Engineer: What surface does this minibinder cover on its target, a DUF4843 domain-containing protein from unclassified Bacteroidota?

Target: MYFKIKHLIVILNMNYYRKILLVVAGVFLLGFASCQEDDSDVFNEDNLPQPYAFTYKASINGTAWVATQNVSLLVKNSSSSPSKEMRILANSSDGKQLSIKLADASTGIAGDGIAVKTYNLVKGGTSDVSFSYSVNGSNLYTGAYGLVTITKSDAANKKITGTFSCTLFKSAGDTLRVTGGIIADLPYTILEQ

Starting binder: NNKSRSDILFEILAALMNAANGIIDLAKKKGKGDEKTELAITRAVTELIKQIIKLMQKLKKKQ

Predicted starting complex, target first:
């Protein structure tokens, strides 16, 4: 088992003390959460990402893929070119991980949602979506072309709905077709950057 | 060195989800009917991910 905690250390200025603290805090929180579900009734399902209150599925080369874990962030970039980016990361129960990144610069960082539109991944042109896919942390595929259509962007409740499809590429002769992609009421959290 | 903070965060989250699935897969090979265990592991990792996101939000406010 290997975690990408080394990359967190680089971001945190390679502070080994803080790396150790994060790992210890993570393990402690896991143990604490497992032993004490005492305030789960204070957990408001409408205000937090909920893995069982959404639909996120597709067919990959004819085989069903259904997300059982999801984390989605609306990243607000406050740089000289302000923009929003929806990052969607999900795993199926058999370790098939799909990652989608939607780029939305239409309103800078204004508002708490992304635009309702079709985001395209095109060969040789300007793209505003990317895809990646892996199985158990290996066998990395990247999107060659495809699209995501957001049909509903509920900024008040921080949920998105849409469809997607793409072709994933690993190497010559090794591609996957992702078809019938459905996202329904997928919750997200805001991250300001 | 050009990776954004969110790029690094998502690499870590991806690794955590993959580790959780590895643990679940091992548990399945050793014990059938462990849906409670799979759910408990998934919920524990989800809570860890939430705490990491909260920490990253706190660190961003210091920037």
């Amino acid at each position: 088992m290997y975690f990408k905690i080394k990359h967190l250390i680089v971001i945190l200025n390679m502070n080994y003390y803080r790396k150790i603290l994060l790992v210890v805090a993570g393990v402690f929180l896991l143990g604490f959460a497992s032993c004490q579900e005492d305030d789960s009734d204070v957990f408001n399902e409408d205000n937090l990402p909920q893995p069982y209150a959404f639909t996120y599925k597709a067919s990959i080369n004819g085989t069903a893929w259904v997300a059982t874990q999801n984390v989605s962030l609306l990243v607000k970039n406050s740089s000289s070119s302000p923009s929003k980016e929806m990052r969607i990361l999900a795993n199926s129960s058999d370790g098939k991980q799909l990652s989608i990144k939607l780029a939305d610069a239409s309103t800078g960082i204004a508002g708490d949602g992304i635009a309702v539109k079709t985001y395209n991944l095109v060969k040789g042109g300007t793209s505003d979506v990317s895809f990646s896919y892996s199985v158990n942390g290996s066998n990395l595929y990247t999107g060659a072309y495809g699209l995501v259509t957001i049909t509903k962007s509920d900024a008040a409740n921080k949920k998105i709905t849409g469809t997607f499809s793409c072709t994933l590429f690993k190497s010559a002769g090794d591609t996957l077709r992702v078809t019938g992609g459905i996202i329904a009421d997928l919750p997200y959290t805001i991250l300001e950057q | 060195n050009n990776k954004s903070r969110s790029d690094i965060l998502f690499e870590i989250l991806a690794a955590l989800m993959n580790a959780a699935n590895g643990i679940i897969d091992l548990a399945k090979k050793k014990g059938k009917g462990d849906e409670k265990t799979e759910l408990a592991i998934t919920r524990a990792v989800t809570e860890l991910i939430k705490q990491i996101i909260k920490l990253m939000q706190k660190l961003k406010k210091k920037q």

Analyst: Its two helices lie across the target's strands, covering hydrophobic Val71, Leu73, Val75 and Leu89 and polar Gln69, Arg87 and Asn91. However plausible, the structures and binding effects here are all computed, not measured.

Engineer: What do the binder substitutions Ser6Leu, Phe10Gln, Val45Thr and Leu55Ile do?

Analyst: Together they are predicted to weaken binding. Leu6 gains contact with target Arg87 but loses serine's hydrogen bonding to Gln193. Gln10 hydrogen-bonds to target Arg87 but gives up Leu73. No single substitution can be blamed.

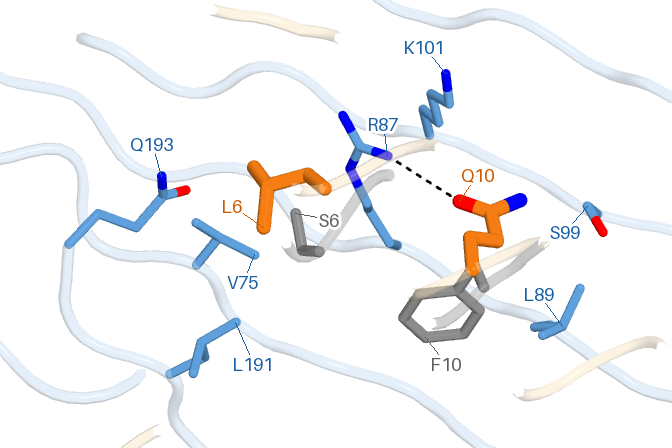
Ser6Leu and Phe10Gln are shown near target Val75, Arg87 and Leu89, with old side chains gray, new ones orange and target residues blue. These views use one predicted model apiece and draw its polar contacts as dashes; the description keeps to bonds found in a majority of the models.

Engineer: Back on the starting design, what about Thr42Ile?

Analyst: It is predicted to be neutral. Either side chain rests against target Gln69, suggesting that the hydroxyl is dispensable.

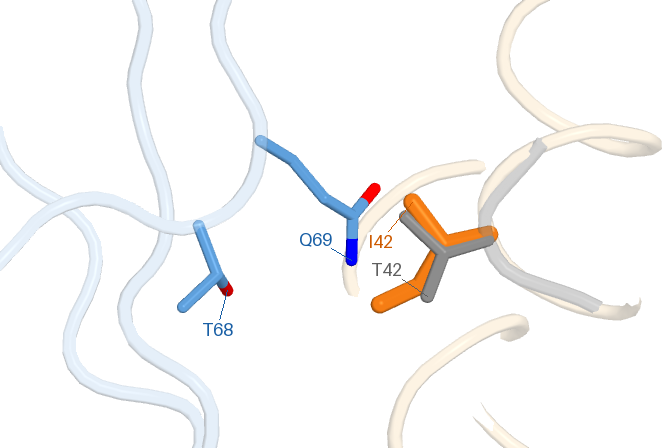
Thr42Ile is overlaid beside target Thr68 and Gln69.

Engineer: And Ser6Leu, Leu16Phe, Glu47Asp and Lys60Arg?

Analyst: That design underperforms the start by a wide margin in silico. Leu6 makes the same trade, Asp47 loses target Phe43, and Arg60 only grazes target Glu192 and Gln193. Phe16 makes no lasting contact. The individual effects can't be separated.

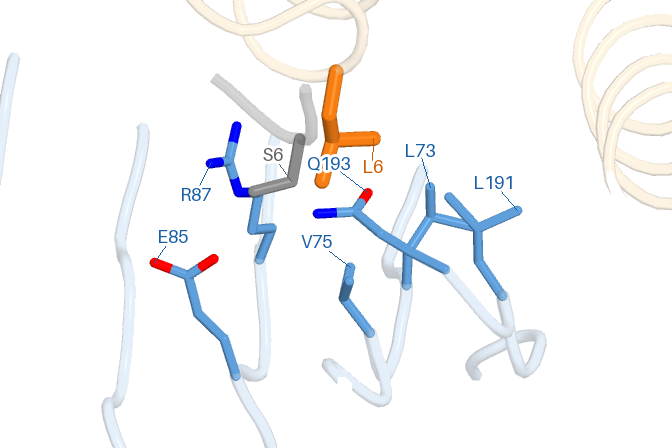
Ser6Leu is shown with target Val75, Arg87 and Gln193.

Engineer: How do Leu9Tyr, Asn18Asp, Ala19Asp and Thr42Ile fare?

Analyst: The modelled interaction gets much weaker, and the binder can't be placed reliably. Its Asn18 originally hydrogen-bonds to target Asn91. Adjacent negative charges there may be costly, but there are no new contacts to judge by.

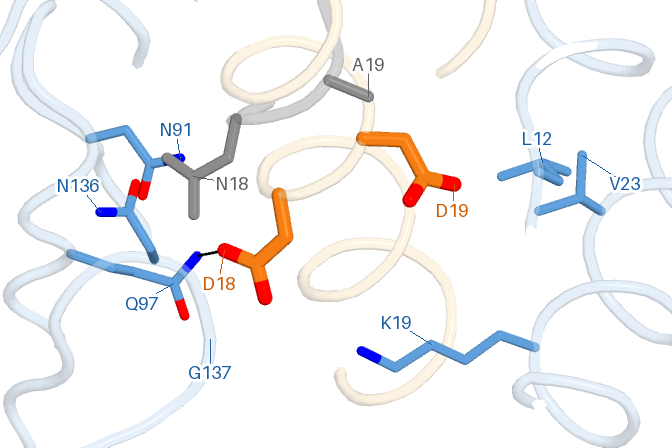
Asn18Asp and Ala19Asp appear with target Asn91, Gln97 and Asn136.

Engineer: What about Ile49Met alone?

Analyst: It outperforms the start in silico and becomes the best design so far. On the second helix, Ile49 sits against target Val71, whereas methionine only brushes Val71 and Gln69. These contacts don't explain the gain.

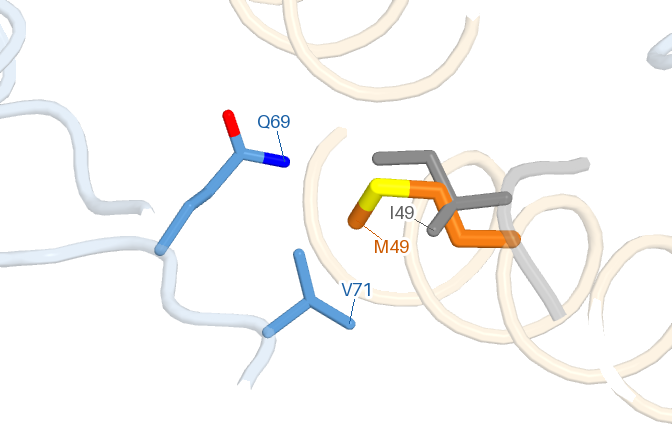
Ile49Met is shown beside target Gln69 and Val71.

Engineer: Keeping Met49, what happens with Met17Phe, Ala44Leu, Leu48Phe and Gln57Glu?

Analyst: They are predicted to weaken binding greatly. Phe17 keeps methionine's neighbours but loses the backbone hydrogen bond to target Asn91. Glu57 loses the bond to target Ile190's backbone, perhaps because a carboxylate cannot donate one. New contacts from Leu44 and Phe48 to target Phe32 and Phe28 apparently don't compensate.

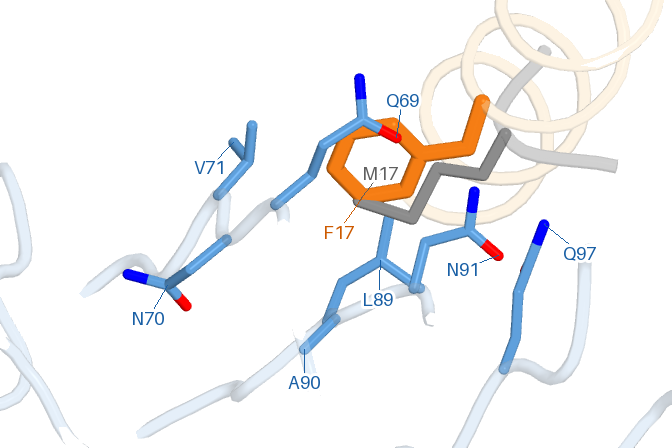
Met17Phe appears among target Gln69, Val71, Leu89 and Asn91.

Engineer: And the trial with Arg5Tyr, Glu38Tyr, Leu39Phe and Leu48Phe?

Analyst: It underperforms the Met49 design in silico. Tyr5, like the arginine, only skims the target's end, and the other new rings find no stable partner. The contacts offer no clear cause.

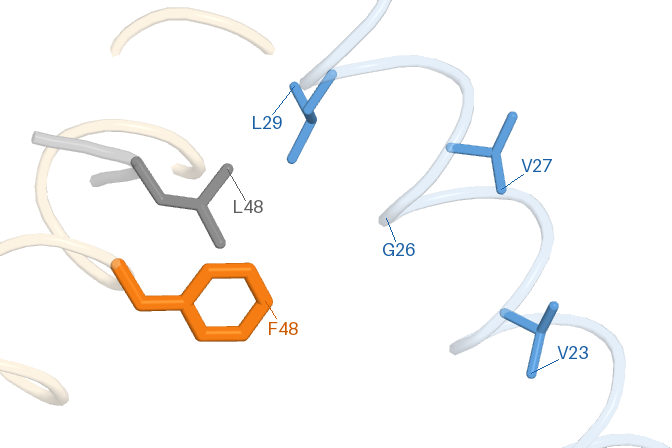
Leu48Phe is shown with target Val23, Val27 and Leu29.

Engineer: What of Ala14Arg, Lys36Ala, Val45Thr and Lys60Pro?

Analyst: The set is predicted to be neutral and isn't kept. Arg14 brings positive charge near target Arg87, and Pro60 loses target Glu192 and Gln193. New hydrogen bonds from binder Ser6 and Asn18 may offset that.

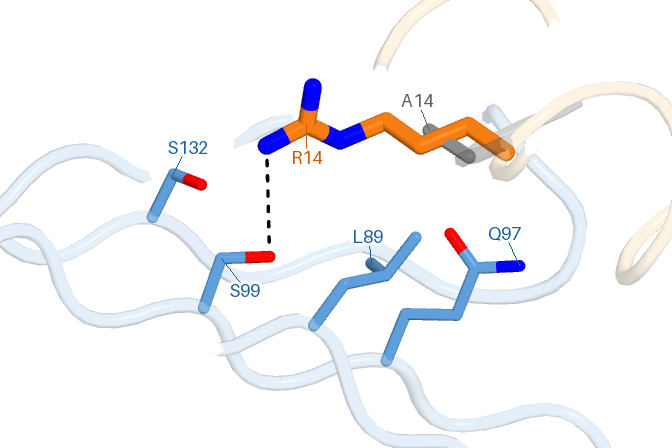
Ala14Arg appears near target Leu89 and Gln97.

Engineer: How about Ser6Leu, Lys32Leu, Thr46His and Lys50Met?

Analyst: The modelled interaction gets much stronger, so all four join Met49 in the best design so far. Met50 reaches target Val71, where lysine had no lasting contact, and His46 lightly touches that area. Leu6 lies against target Val75 and Arg87, while the binder's loop residue Leu32 has no steady partner. Extra hydrophobic cover on Val71 plausibly helps, though no substitution is isolated, and Leu6 also appears in two losing sets.

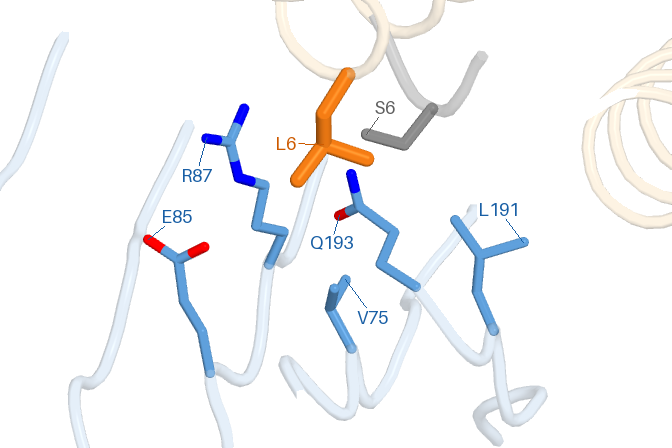
Ser6Leu is shown near target Val75, Glu85 and Arg87.

Engineer: On that design, what does Ala20Leu do?

Analyst: It is predicted to be strongly deleterious. Leucine presses against target Gln69, which alanine hardly reaches, and binder Met17 loses its backbone hydrogen bond to that residue. The added bulk may push the helix out of position.

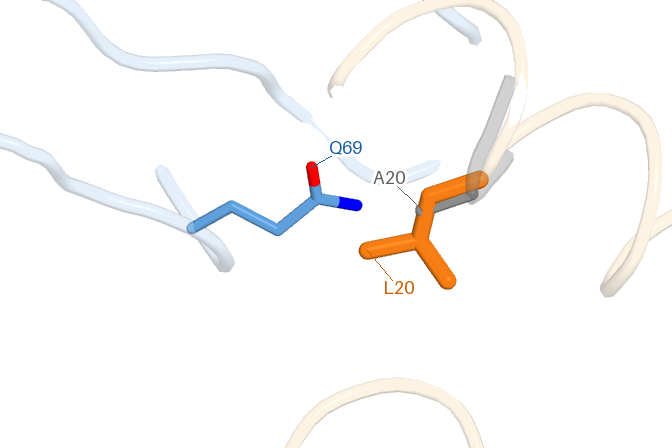
Ala20Leu is overlaid beside target Gln69.

Engineer: And Gly33Ile?

Analyst: It is predicted to weaken binding sharply. Neither residue holds on to the target, yet the binder shifts and loses the same Met17 bond. Glycine allows backbone angles that isoleucine resists, which this binder loop may need.

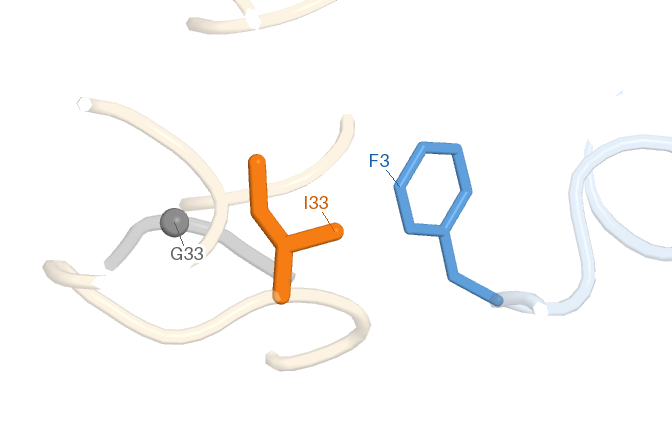
Gly33Ile is shown with target Phe3.

Engineer: What does Phe10Thr change?

Analyst: The modelled interaction gets weaker. Like glutamine earlier, threonine hydrogen-bonds to target Arg87 and keeps Leu89 but loses Leu73. A polar bond seems a poor replacement for a ring spanning all three.

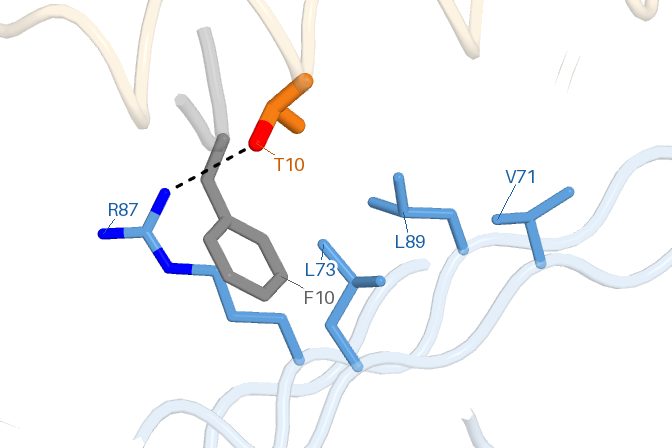
Phe10Thr appears with target Leu73, Arg87 and Leu89.

Engineer: And Lys60Arg by itself?

Analyst: It is predicted to be neutral, so lysine stays. Both positive side chains lie along target Glu192 and Gln193, and the hydrogen bond simply moves from the backbone of Gln193 to that of Glu192.

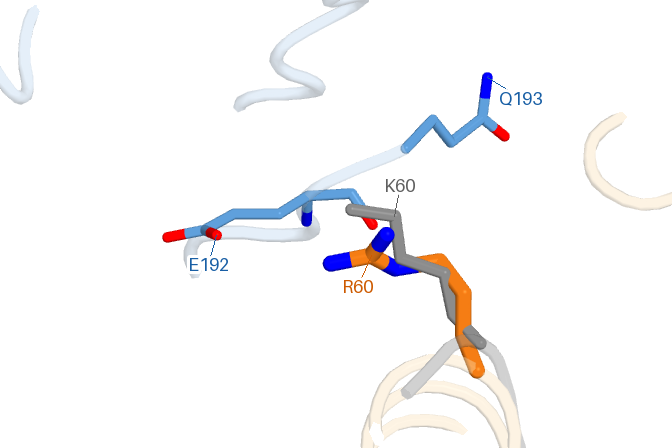
Lys60Arg is overlaid beside target Glu192 and Gln193.

Engineer: What about Ala14Glu, Asn21Leu, Arg43Gly and Gln57Thr?

Analyst: In silico, they greatly underperform the best design so far. Leu21 cannot make asparagine's hydrogen bonds to target Gln69 and Ser92. The shorter Thr57 loses the bond to target Glu192, and Glu14 the backbone bond to target Gln97. Gly43 may also loosen its helix. Any of these could contribute.

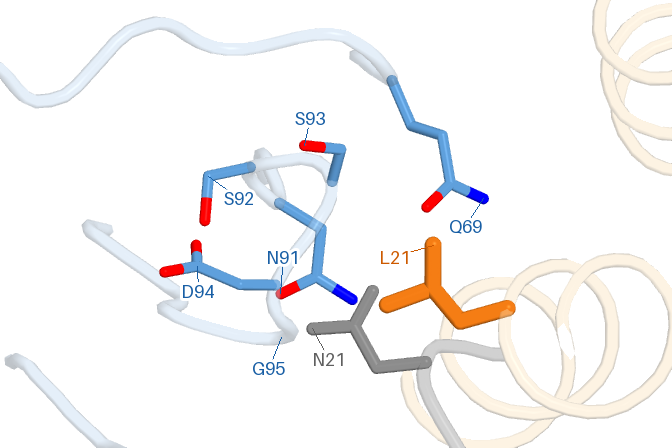
Asn21Leu is shown near target Gln69, Ser92 and Ser93.

Engineer: And Asp7Thr, Asn18Gly, Leu26Met and Arg43Glu?

Analyst: This combination is predicted to be highly deleterious. Thr7 loses the salt bridges to target Arg87 and Lys101, and Gly18 the hydrogen bond to target Asn91. Those losses probably outweigh Glu43's new bond to target Tyr52. Met26 stays out of steady contact.

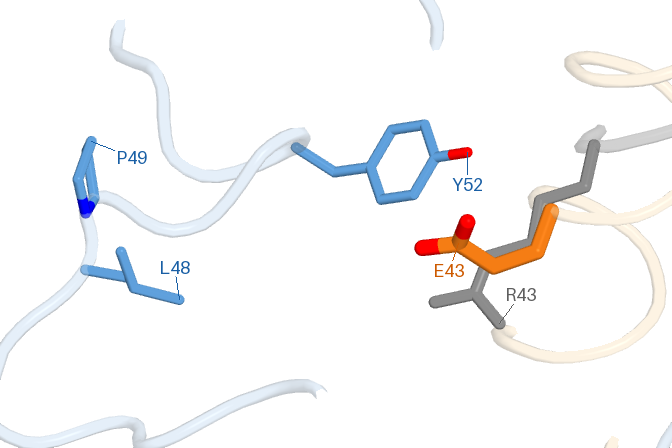
Arg43Glu appears with target Leu48, Pro49 and Tyr52.

Engineer: Which design is best overall?

Analyst: The one carrying Ser6Leu, Lys32Leu, Thr46His, Ile49Met and Lys50Met. It far outperforms the start in silico, with a confidently modelled interface.

Final binder: NNKSRLDILFEILAALMNAANGIIDLAKKKGLGDEKTELAITRAVHELMMQIIKLMQKLKKKQ

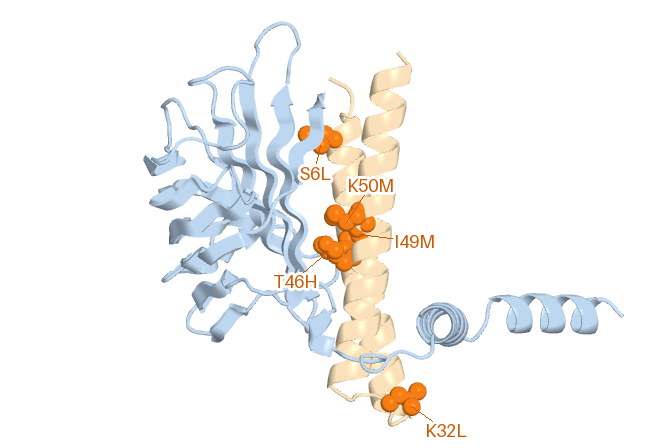
The final complex shows the target in pale blue and the binder in pale orange, with substituted side chains as orange spheres.

Engineer: So what does this target want from a binder?

Analyst: The predictions favor hydrophobic side chains over its strands: binder Phe10 across target Leu73 and Leu89, binder Ile53 on Leu73, and binder Met17, Met49 and Met50 around target Val71.

Around that core, they favor matched polar partners, though this evidence comes from combined substitutions. Acidic Asp7 pairs with target Arg87 and Lys101, while the binder's amides Asn18, Asn21 and Gln57 bond to target Asn91, Gln69 and the Glu192 backbone, respectively. Binder position 60 accepts lysine or arginine.

They disfavor polar replacements for binder Phe10, bulk at Ala20, a branched residue in place of the loop's Gly33, and combinations that strip away those polar partners.